Antibody Fv variants against a Zixibacteria Rieske domain-containing protein

Target, a Rieske domain-containing protein (possibly one domain of it) from unclassified candidate division Zixibacteria: MADYKVAKLGEVPPGKTKIVTAGKKELVLCNIEGVYYCIDNVCTHDEGPLGEGVLEGDVIECPRHGAQFKVTTGEVVLMPAVVPIATYPVRLQGDQITVTLEG

Starting Fv, heavy (HC) and light (LC) variable domains: VH: QITLKESGPTLVKPTQTLTLTCTVSGFSLTERSVNWIRQPPGKALEWLGVISGDGSTQYNAAFMSRLTITKDNSKNQVVLTMNNMDPVDTATYYCARLEYRRRNYYFAYWGQGTLVTVSS VL: DIQMTQSPSSLSASVGDRVTITCKASQDISDYLAWYQQKPGKAPKLLIYDADSLETGVPDRFSGSGYGTDFTFTISSLQPEDIATYFCQQILVVSFTFGQGTKLEIK

Predicted complex (target, then binder):
Amino acid sequence: MADYKVAKLGEVPPGKTKIVTAGKKELVLCNIEGVYYCIDNVCTHDEGPLGEGVLEGDVIECPRHGAQFKVTTGEVVLMPAVVPIATYPVRLQGDQITVTLEG
Amino acid sequence: QITLKESGPTLVKPTQTLTLTCTVSGFSLTERSVNWIRQPPGKALEWLGVISGDGSTQYNAAFMSRLTITKDNSKNQVVLTMNNMDPVDTATYYCARLEYRRRNYYFAYWGQGTLVTVSS
Amino acid sequence: DIQMTQSPSSLSASVGDRVTITCKASQDISDYLAWYQQKPGKAPKLLIYDADSLETGVPDRFSGSGYGTDFTFTISSLQPEDIATYFCQQILVVSFTFGQGTKLEIK
């Protein structure tokens, strides 16, 4: 397991997302009403960049074919995706946002 | 109509644990977050923390060692627990909800507040 | 934490006066700033969001401006019902922080 500092707090205001890099992975930080979540940037249906999609509440929509995922659990909300997206633990350390990846 | 209302004891002795309840109406606690904010007499508001729809929390680092926010979705209740109260914790305690405005979120809905006095 | 410093801490003015209150952030907060009115014994009321946008139902004598670290709140013509404490708040980063407030009184 490895911890990566991926952003500072001010880079992801409430209701916003940001595409970040942790090691070789591209991830999406999501701020939902002051609480931070992190998911893969790659949609499980079509590999679309989820961080370029729309976040409404706790649901993000892939910009290609409209698959929707809960950012909190990674569960599929709307087809065409059938496989959940991976989620990653987020920790705040001072003004740094840290994401934990499994090795 | 969205409402939030704080309830609980108005007097607490030093070292005791404070428990306050925020009862909400007009929205679901499974869908929206609720924040606790306090105001010592004559001083600035202090954000204490938030509980999200999925039950995840974020706390102000200055308080996180003695602060817990929980909720009961079916009762529409959010509960603030603060351990080891001290006279400096005397304040009016509010629960509040963020609301989307144009591009960003701001505190548009507040409870009326409840004054908690901590004294011997 | 981002510190929010208001000036002045108190202000006394006459009905019809132009009132100006300033708020300074310790770091760049862009326009992630709100202004609130709080009357004695009451909860805060949102007046201005995004530094310069007026909340629905708020009279247009209230206005705000600024970007980055320096922000200004103005009442163009003070009314008797405007007696209150006014304070700013940044909402860019948790922990969200508030100015200490400016108590406004009528002469």

The site on the target combines helical residues L9 and G10, strand residues including G15, K16, V35 and Y37, and loop residues including P13, P14, E33, D58 and T72. In the starting design, the HC loops gather around target E33 and Y37, while the LC lies mainly along target L9 to P14.

Binder residues carry the prefix HC or LC, and numbering is sequential along each chain. All structures and outcomes are computed predictions, with no confirmation by experiment. Each variant is made from the current lead, the best design so far, and compared with it.

1. LC V to L at position 93 — predicted call: far worse. LC V93, in CDR-L3, rests against target L9. Leucine is also hydrophobic, but it is longer and branches farther from the backbone, and the variant cannot be placed reliably on the target. Shape may therefore matter here as well as hydrophobicity. The starting design remains the current lead.

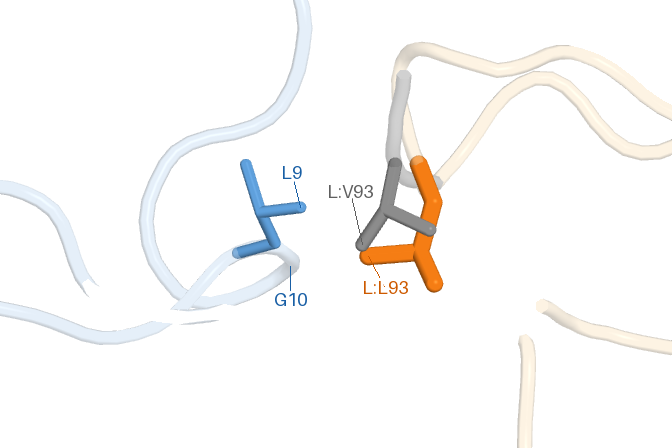
LC V to L at position 93 beside target L9 and G10, with the old side chain gray, the new one orange and target residues blue. Dashes in these pictures mark polar contacts in a single prediction; some don't hold up in repeat predictions, and the text doesn't count them.

2. For the variant with HC R to K at position 103, predicted binding deteriorates sharply. HC R103, in CDR-H3, makes a backbone hydrogen bond to target K16, whereas the lysine variant has no dependable binding geometry. Lysine keeps both the positive charge and the backbone groups, so this contact does not explain the loss. Arginine stays.

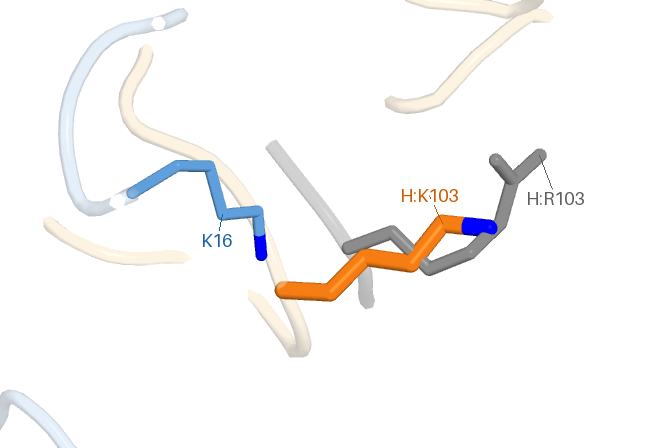
HC R to K at position 103, shown with target K16.

3. Bottom line on HC L to T at position 98: poorer predicted binding. HC L98, in CDR-H3, lies against target E33. Threonine is shorter and more polar, and may cover the glutamate's nonpolar stem less well. The variant's placement is too uncertain to show what threonine actually touches, and the mutation is dropped.

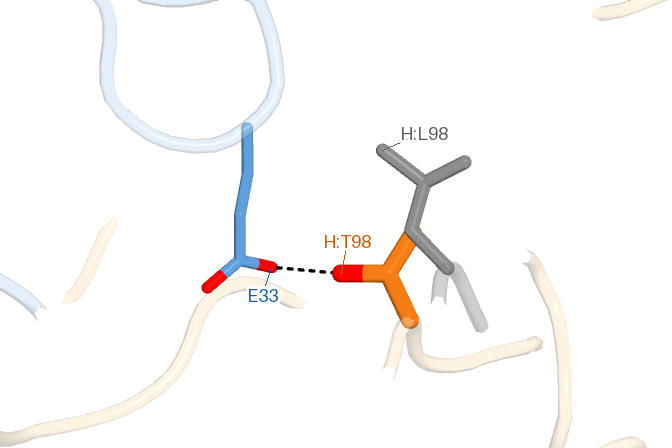
HC L to T at position 98, shown with target E33.

4. When HC D to W at position 54 is applied, binding is expected to weaken greatly. HC D54, in CDR-H2, hydrogen-bonds to target Y37 and sits against both that tyrosine and target T72. Tryptophan replaces a compact hydrogen-bond acceptor with a bulky double ring, and no trustworthy complex emerges. The lost bond, the added bulk or both could be responsible. Aspartate stays.

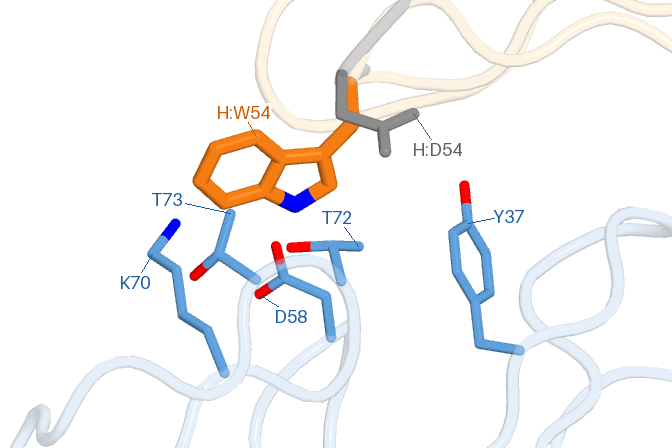
HC D to W at position 54, laid onto the earlier design's pose, with target Y37, D58, K70, T72 and T73.

5. The variant with HC Y to K at position 100 is set against the current lead, and its predicted binding is superior. HC Y100, in CDR-H3, has no consistent contact with the target. Lysine forms a salt bridge with E56 on a target strand. The gain plausibly comes from putting a long, flexible, positive side chain within reach of that carboxylate. This variant becomes the current lead.

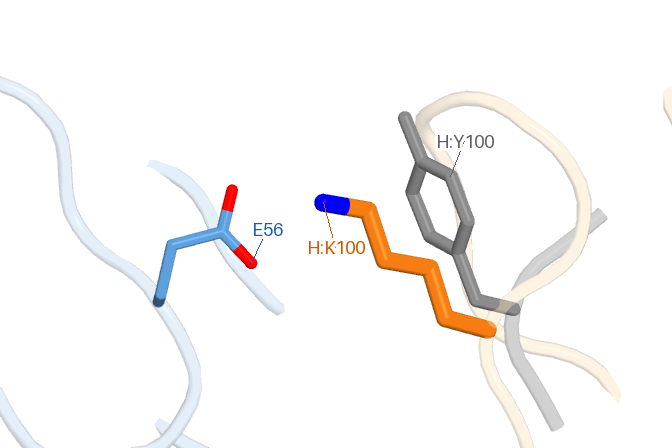
HC Y to K at position 100, shown with target E56.

6. HC V to E at position 50 — predicted call: far worse. HC V50, in CDR-H2, only grazes target E33 and V35. With glutamate, the Fv has no well-defined position on the target. A likely reason is that the new negative charge would sit near target E33 and repel it, so even a light contact can restrict the chemistry allowed. Valine stays.

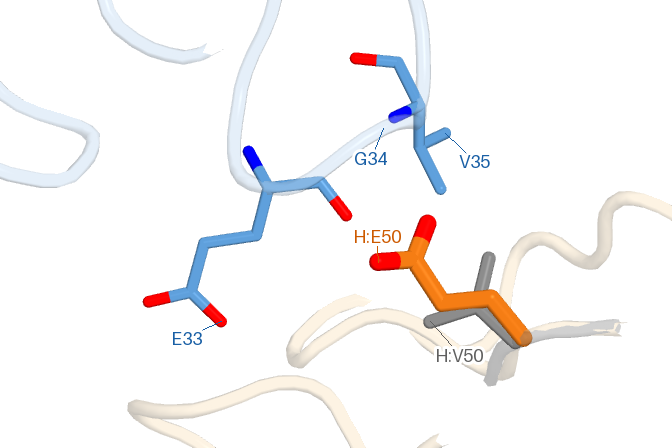
HC V to E at position 50, laid onto the earlier design's pose, with target E33, G34 and V35.

7. For the variant with LC L to Y at position 92, modelled binding deteriorates severely. LC L92, in CDR-L3, fits against target G10 and P13. Glycine and proline offer a compact surface that suits an aliphatic side chain, and a larger, rigid ring may not fit it. This remains an inference, because the variant's binding geometry is unresolved. The current lead is unchanged.

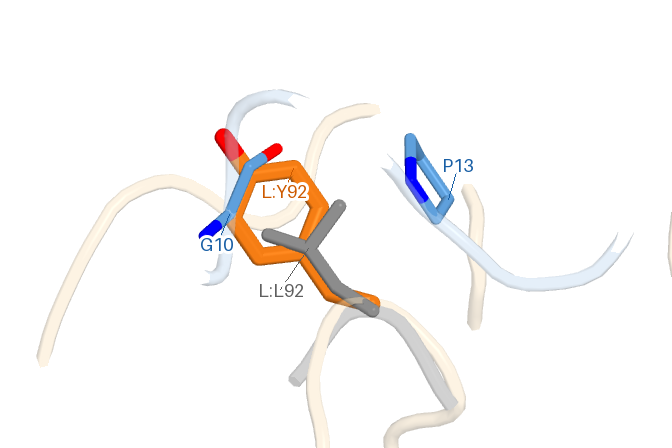
LC L to Y at position 92, laid onto the earlier design's pose, with target G10 and P13.

8. Bottom line on HC S to Y at position 33: much poorer predicted binding. HC S33, in CDR-H1, sits against target E33 and hydrogen-bonds to it through both backbone and side chain. Tyrosine contacts target I32 and E33 and bonds to target Y37, but the hydrogen bonds to the glutamate disappear and the Fv shifts. HC S52 loses its bond to target Y37. HC D54 also leaves that tyrosine, bonding to target T72 and approaching the like-charged target D58, while LC I2 meets target L9. The large ring appears to displace a polar network that the new contacts cannot replace. Serine stays.

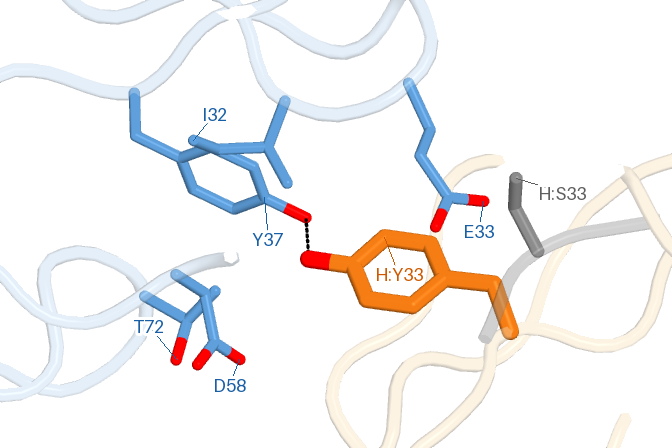
HC S to Y at position 33, shown with target I32, E33, Y37, D58 and T72.

9. When HC S to M at position 52 is applied, binding is predicted to weaken greatly. HC S52, in CDR-H2, hydrogen-bonds to target Y37 in the current lead. The methionine variant yields no reliable arrangement of the complex. Its much longer side chain may lack room where this loop approaches the target, and the mutation is dropped.

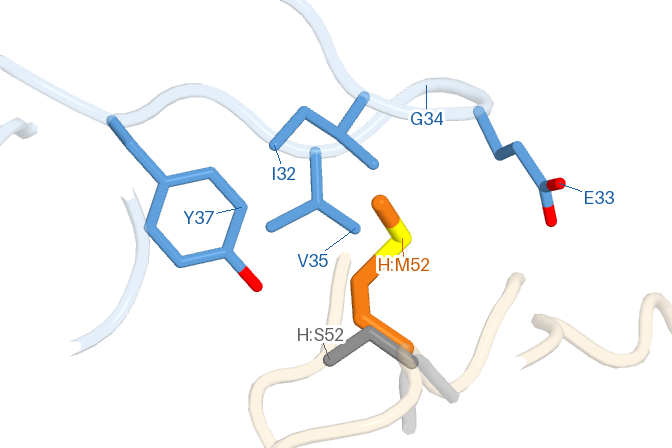
HC S to M at position 52, laid onto the earlier design's pose, with target I32, E33, G34, V35 and Y37.

10. The variant with HC R to H at position 32 is compared with the current lead, and its computed binding is far inferior. HC R32, in CDR-H1, forms a salt bridge with target E33. Histidine still reaches the glutamate, but with only a hydrogen bond. Since histidine is shorter and mostly uncharged at neutral pH, the result suggests that the charge pairing matters. Arginine stays.

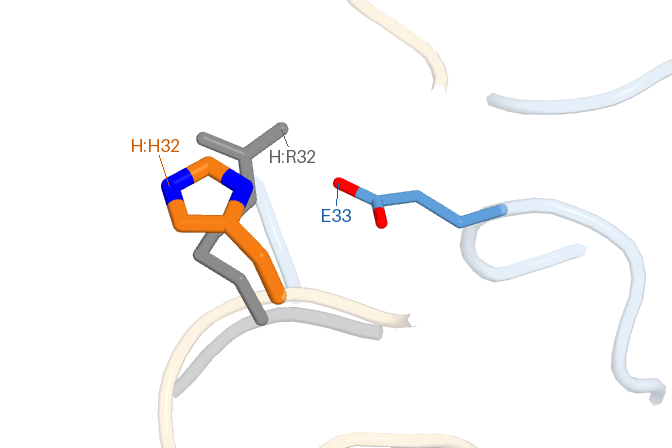
HC R to H at position 32, shown with target E33.

11. HC S to G at position 52 — predicted call: better. Glycine gives up the serine's hydrogen bond to target Y37 and merely brushes target V35, so the contacts alone do not account for the gain. Taken with the methionine result, it suggests a tight spot where minimal bulk or extra backbone freedom is worth more than that bond. HC G52 joins HC K100 in the current lead.

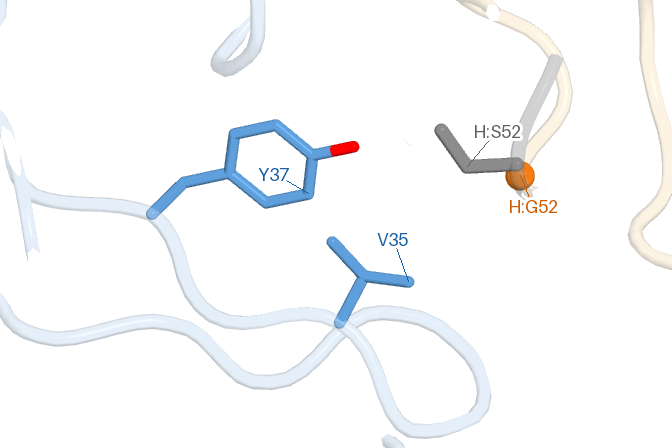
HC S to G at position 52, shown with target V35 and Y37.

12. For the variant with HC L to H at position 98, binding is expected to deteriorate. Histidine lies against target E33 as leucine does, and LC V94 gains a contact with target L9, so no lost contact explains the decline. Both threonine and histidine fall short here, which hints at a preference for leucine's shape or nonpolar character. Leucine stays.

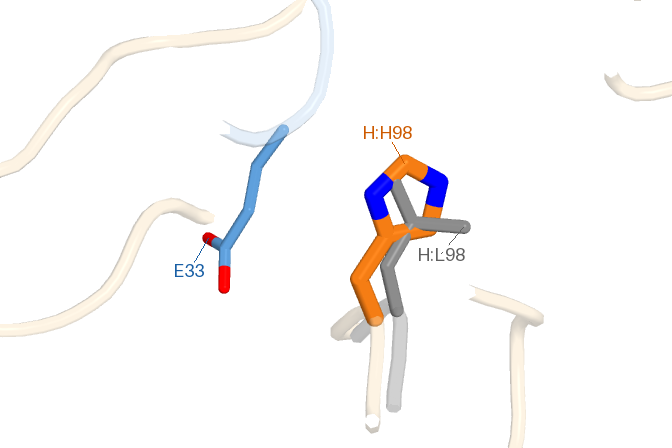
HC L to H at position 98, shown with target E33.

13. Bottom line on HC G to N at position 53: improved predicted binding. HC G53, in CDR-H2, makes no lasting contact with the target. Asparagine hydrogen-bonds to D58 in a target loop, and its neutral amide is a suitable donor for a carboxylate. The benefit probably comes from giving this position a side chain that reaches the target. HC N53 is carried forward with HC G52 and K100.

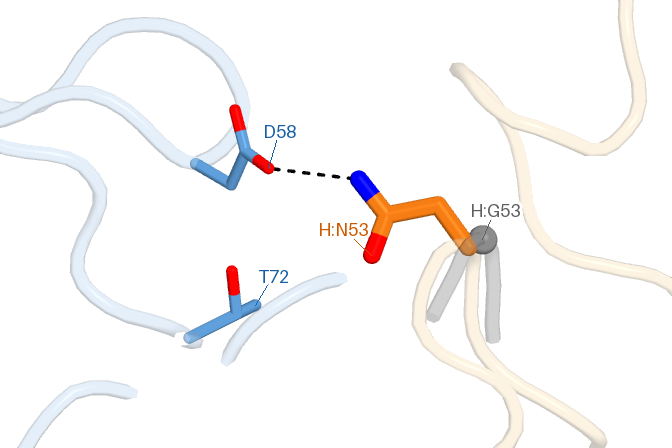
HC G to N at position 53, shown with target D58 and T72.

14. When HC N to F at position 53 is applied, predicted binding stays about the same. The hydrogen bond to target D58 gives way to ring contacts with target I32, E33, G57 and D58. Meanwhile, HC S33 gains a hydrogen bond to the backbone of target E33 but loses its close packing with that residue. Broader surface contact seems to offset what is lost. The current lead keeps asparagine.

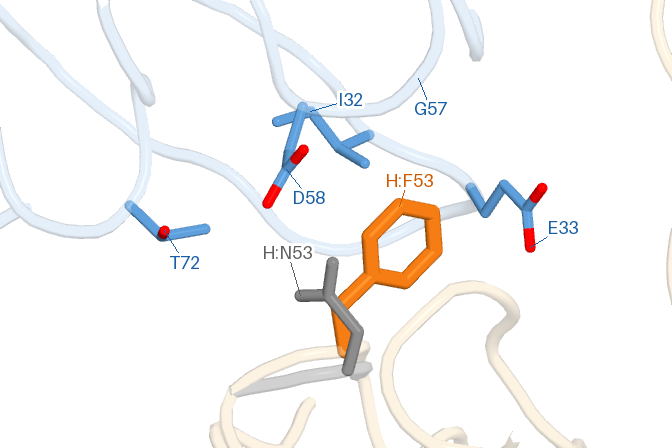
HC N to F at position 53, shown with target I32, E33, G57 and D58.

15. The variant with HC R to L at position 32 is set against the current lead, and its modelled binding is far inferior. The salt bridge to target E33 is lost, and leucine makes only glancing contact with the glutamate. As with histidine, the result points to a need for arginine's positive charge and reach. The mutation is dropped.

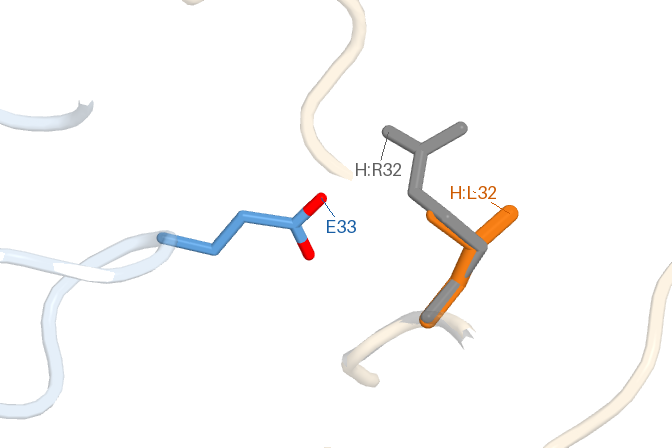
HC R to L at position 32, shown with target E33.

16. HC N to I at position 53 — predicted call: no clear difference. Isoleucine trades the hydrogen bond to target D58 for packing against target D58 and T72. Amide, aromatic and aliphatic side chains perform similarly here, suggesting that reaching this surface matters more than the type of contact. Asparagine stays.

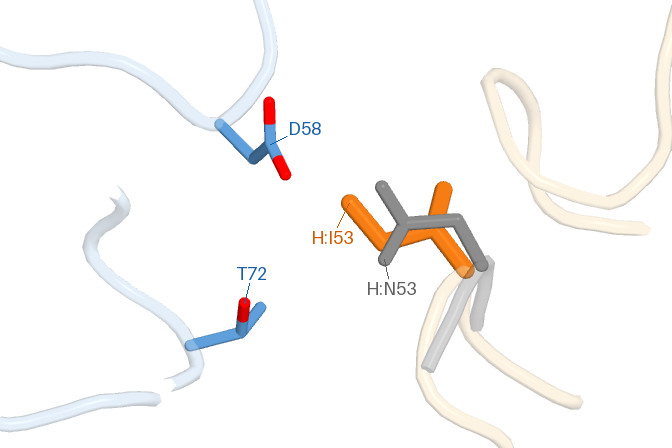
HC N to I at position 53, shown with target D58 and T72.

17. For the variant with LC Y to A at position 32, predicted binding deteriorates sharply. LC Y32, in CDR-L1, lies against target P13, and aromatic rings commonly pair well with proline. Alanine keeps no regular contact with the target, and a hydrogen bond from HC N104 to target K16 also disappears. The tyrosine may thus both cover the proline and help position CDR-H3. It is retained.

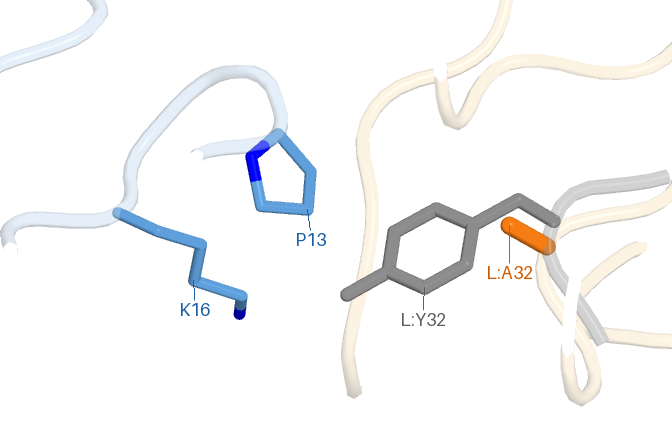
LC Y to A at position 32, shown with target P13 and K16.

18. Bottom line on HC R to Y at position 103: predicted binding essentially unaffected. Tyrosine preserves the backbone hydrogen bond to target K16, so a positive charge appears unnecessary here. Arginine and tyrosine both have a flat end group that lysine lacks, which might matter, but the contacts leave that difference unexplained. The current lead keeps arginine.

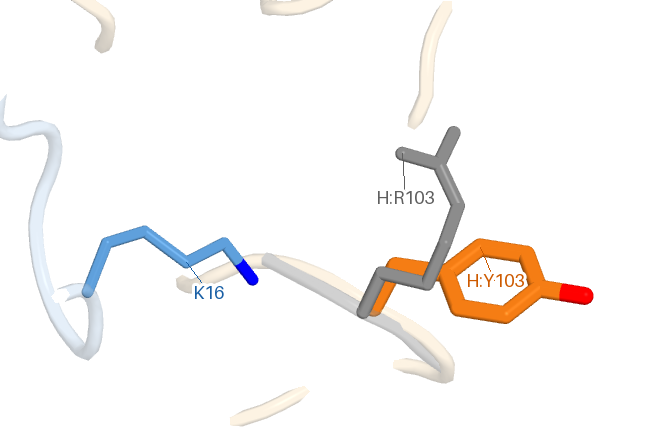
HC R to Y at position 103, shown with target K16.

The best design overall is variant 13, which carries HC Y to K at position 100, HC S to G at position 52 and HC G to N at position 53. Its predicted binding is far better than that of the starting design, and its interface is modelled with confidence.

Final Fv: VH: QITLKESGPTLVKPTQTLTLTCTVSGFSLTERSVNWIRQPPGKALEWLGVIGNDGSTQYNAAFMSRLTITKDNSKNQVVLTMNNMDPVDTATYYCARLEKRRRNYYFAYWGQGTLVTVSS VL: DIQMTQSPSSLSASVGDRVTITCKASQDISDYLAWYQQKPGKAPKLLIYDADSLETGVPDRFSGSGYGTDFTFTISSLQPEDIATYFCQQILVVSFTFGQGTKLEIK

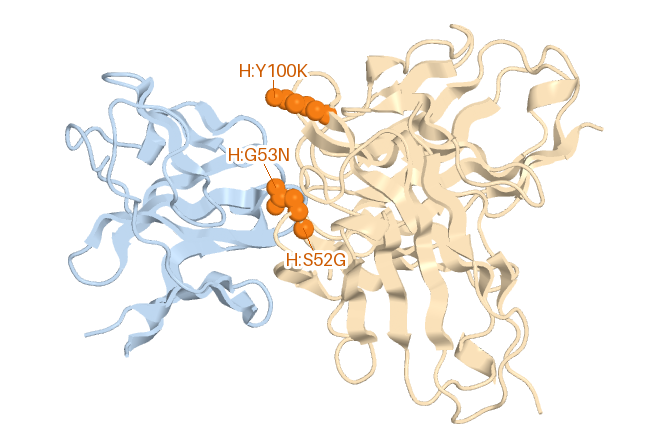
The whole final complex, with the target pale blue, the binder pale orange and the side chains that differ from the start as orange spheres.

The predictions favor a binder built around target E33, with arginine at HC 32 for the salt bridge, a small hydrogen-bonding serine at HC 33 and nonpolar leucine at HC 98. In CDR-H2 they favor glycine at HC 52, a side chain that reaches target D58 at HC 53 (asparagine, phenylalanine or isoleucine), and aspartate at HC 54 against target Y37 and T72. Lysine is preferred to tyrosine at HC 100, although its salt bridge to target E56 is not among the final design's contacts, so the reason is uncertain.

Along target L9 to K16, the predictions favor closely fitted contacts: an aromatic ring at LC 32, leucine at LC 92 and valine at LC 93. HC 103 bonds to target K16 through the backbone and accepts arginine or tyrosine. HC Y105 and LC F96 cover target P14, HC N104 bonds to target K16 and HC Q58 meets target L92, but none of these binder positions is varied.

The changes to avoid, as modelled, are added bulk at HC 33, 52 and 54 or LC 92 and 93, a negative charge at HC 50, and loss of the charge at HC 32 or the ring at LC 32. Polar replacements at HC 98 and lysine at HC 103 are also disfavored.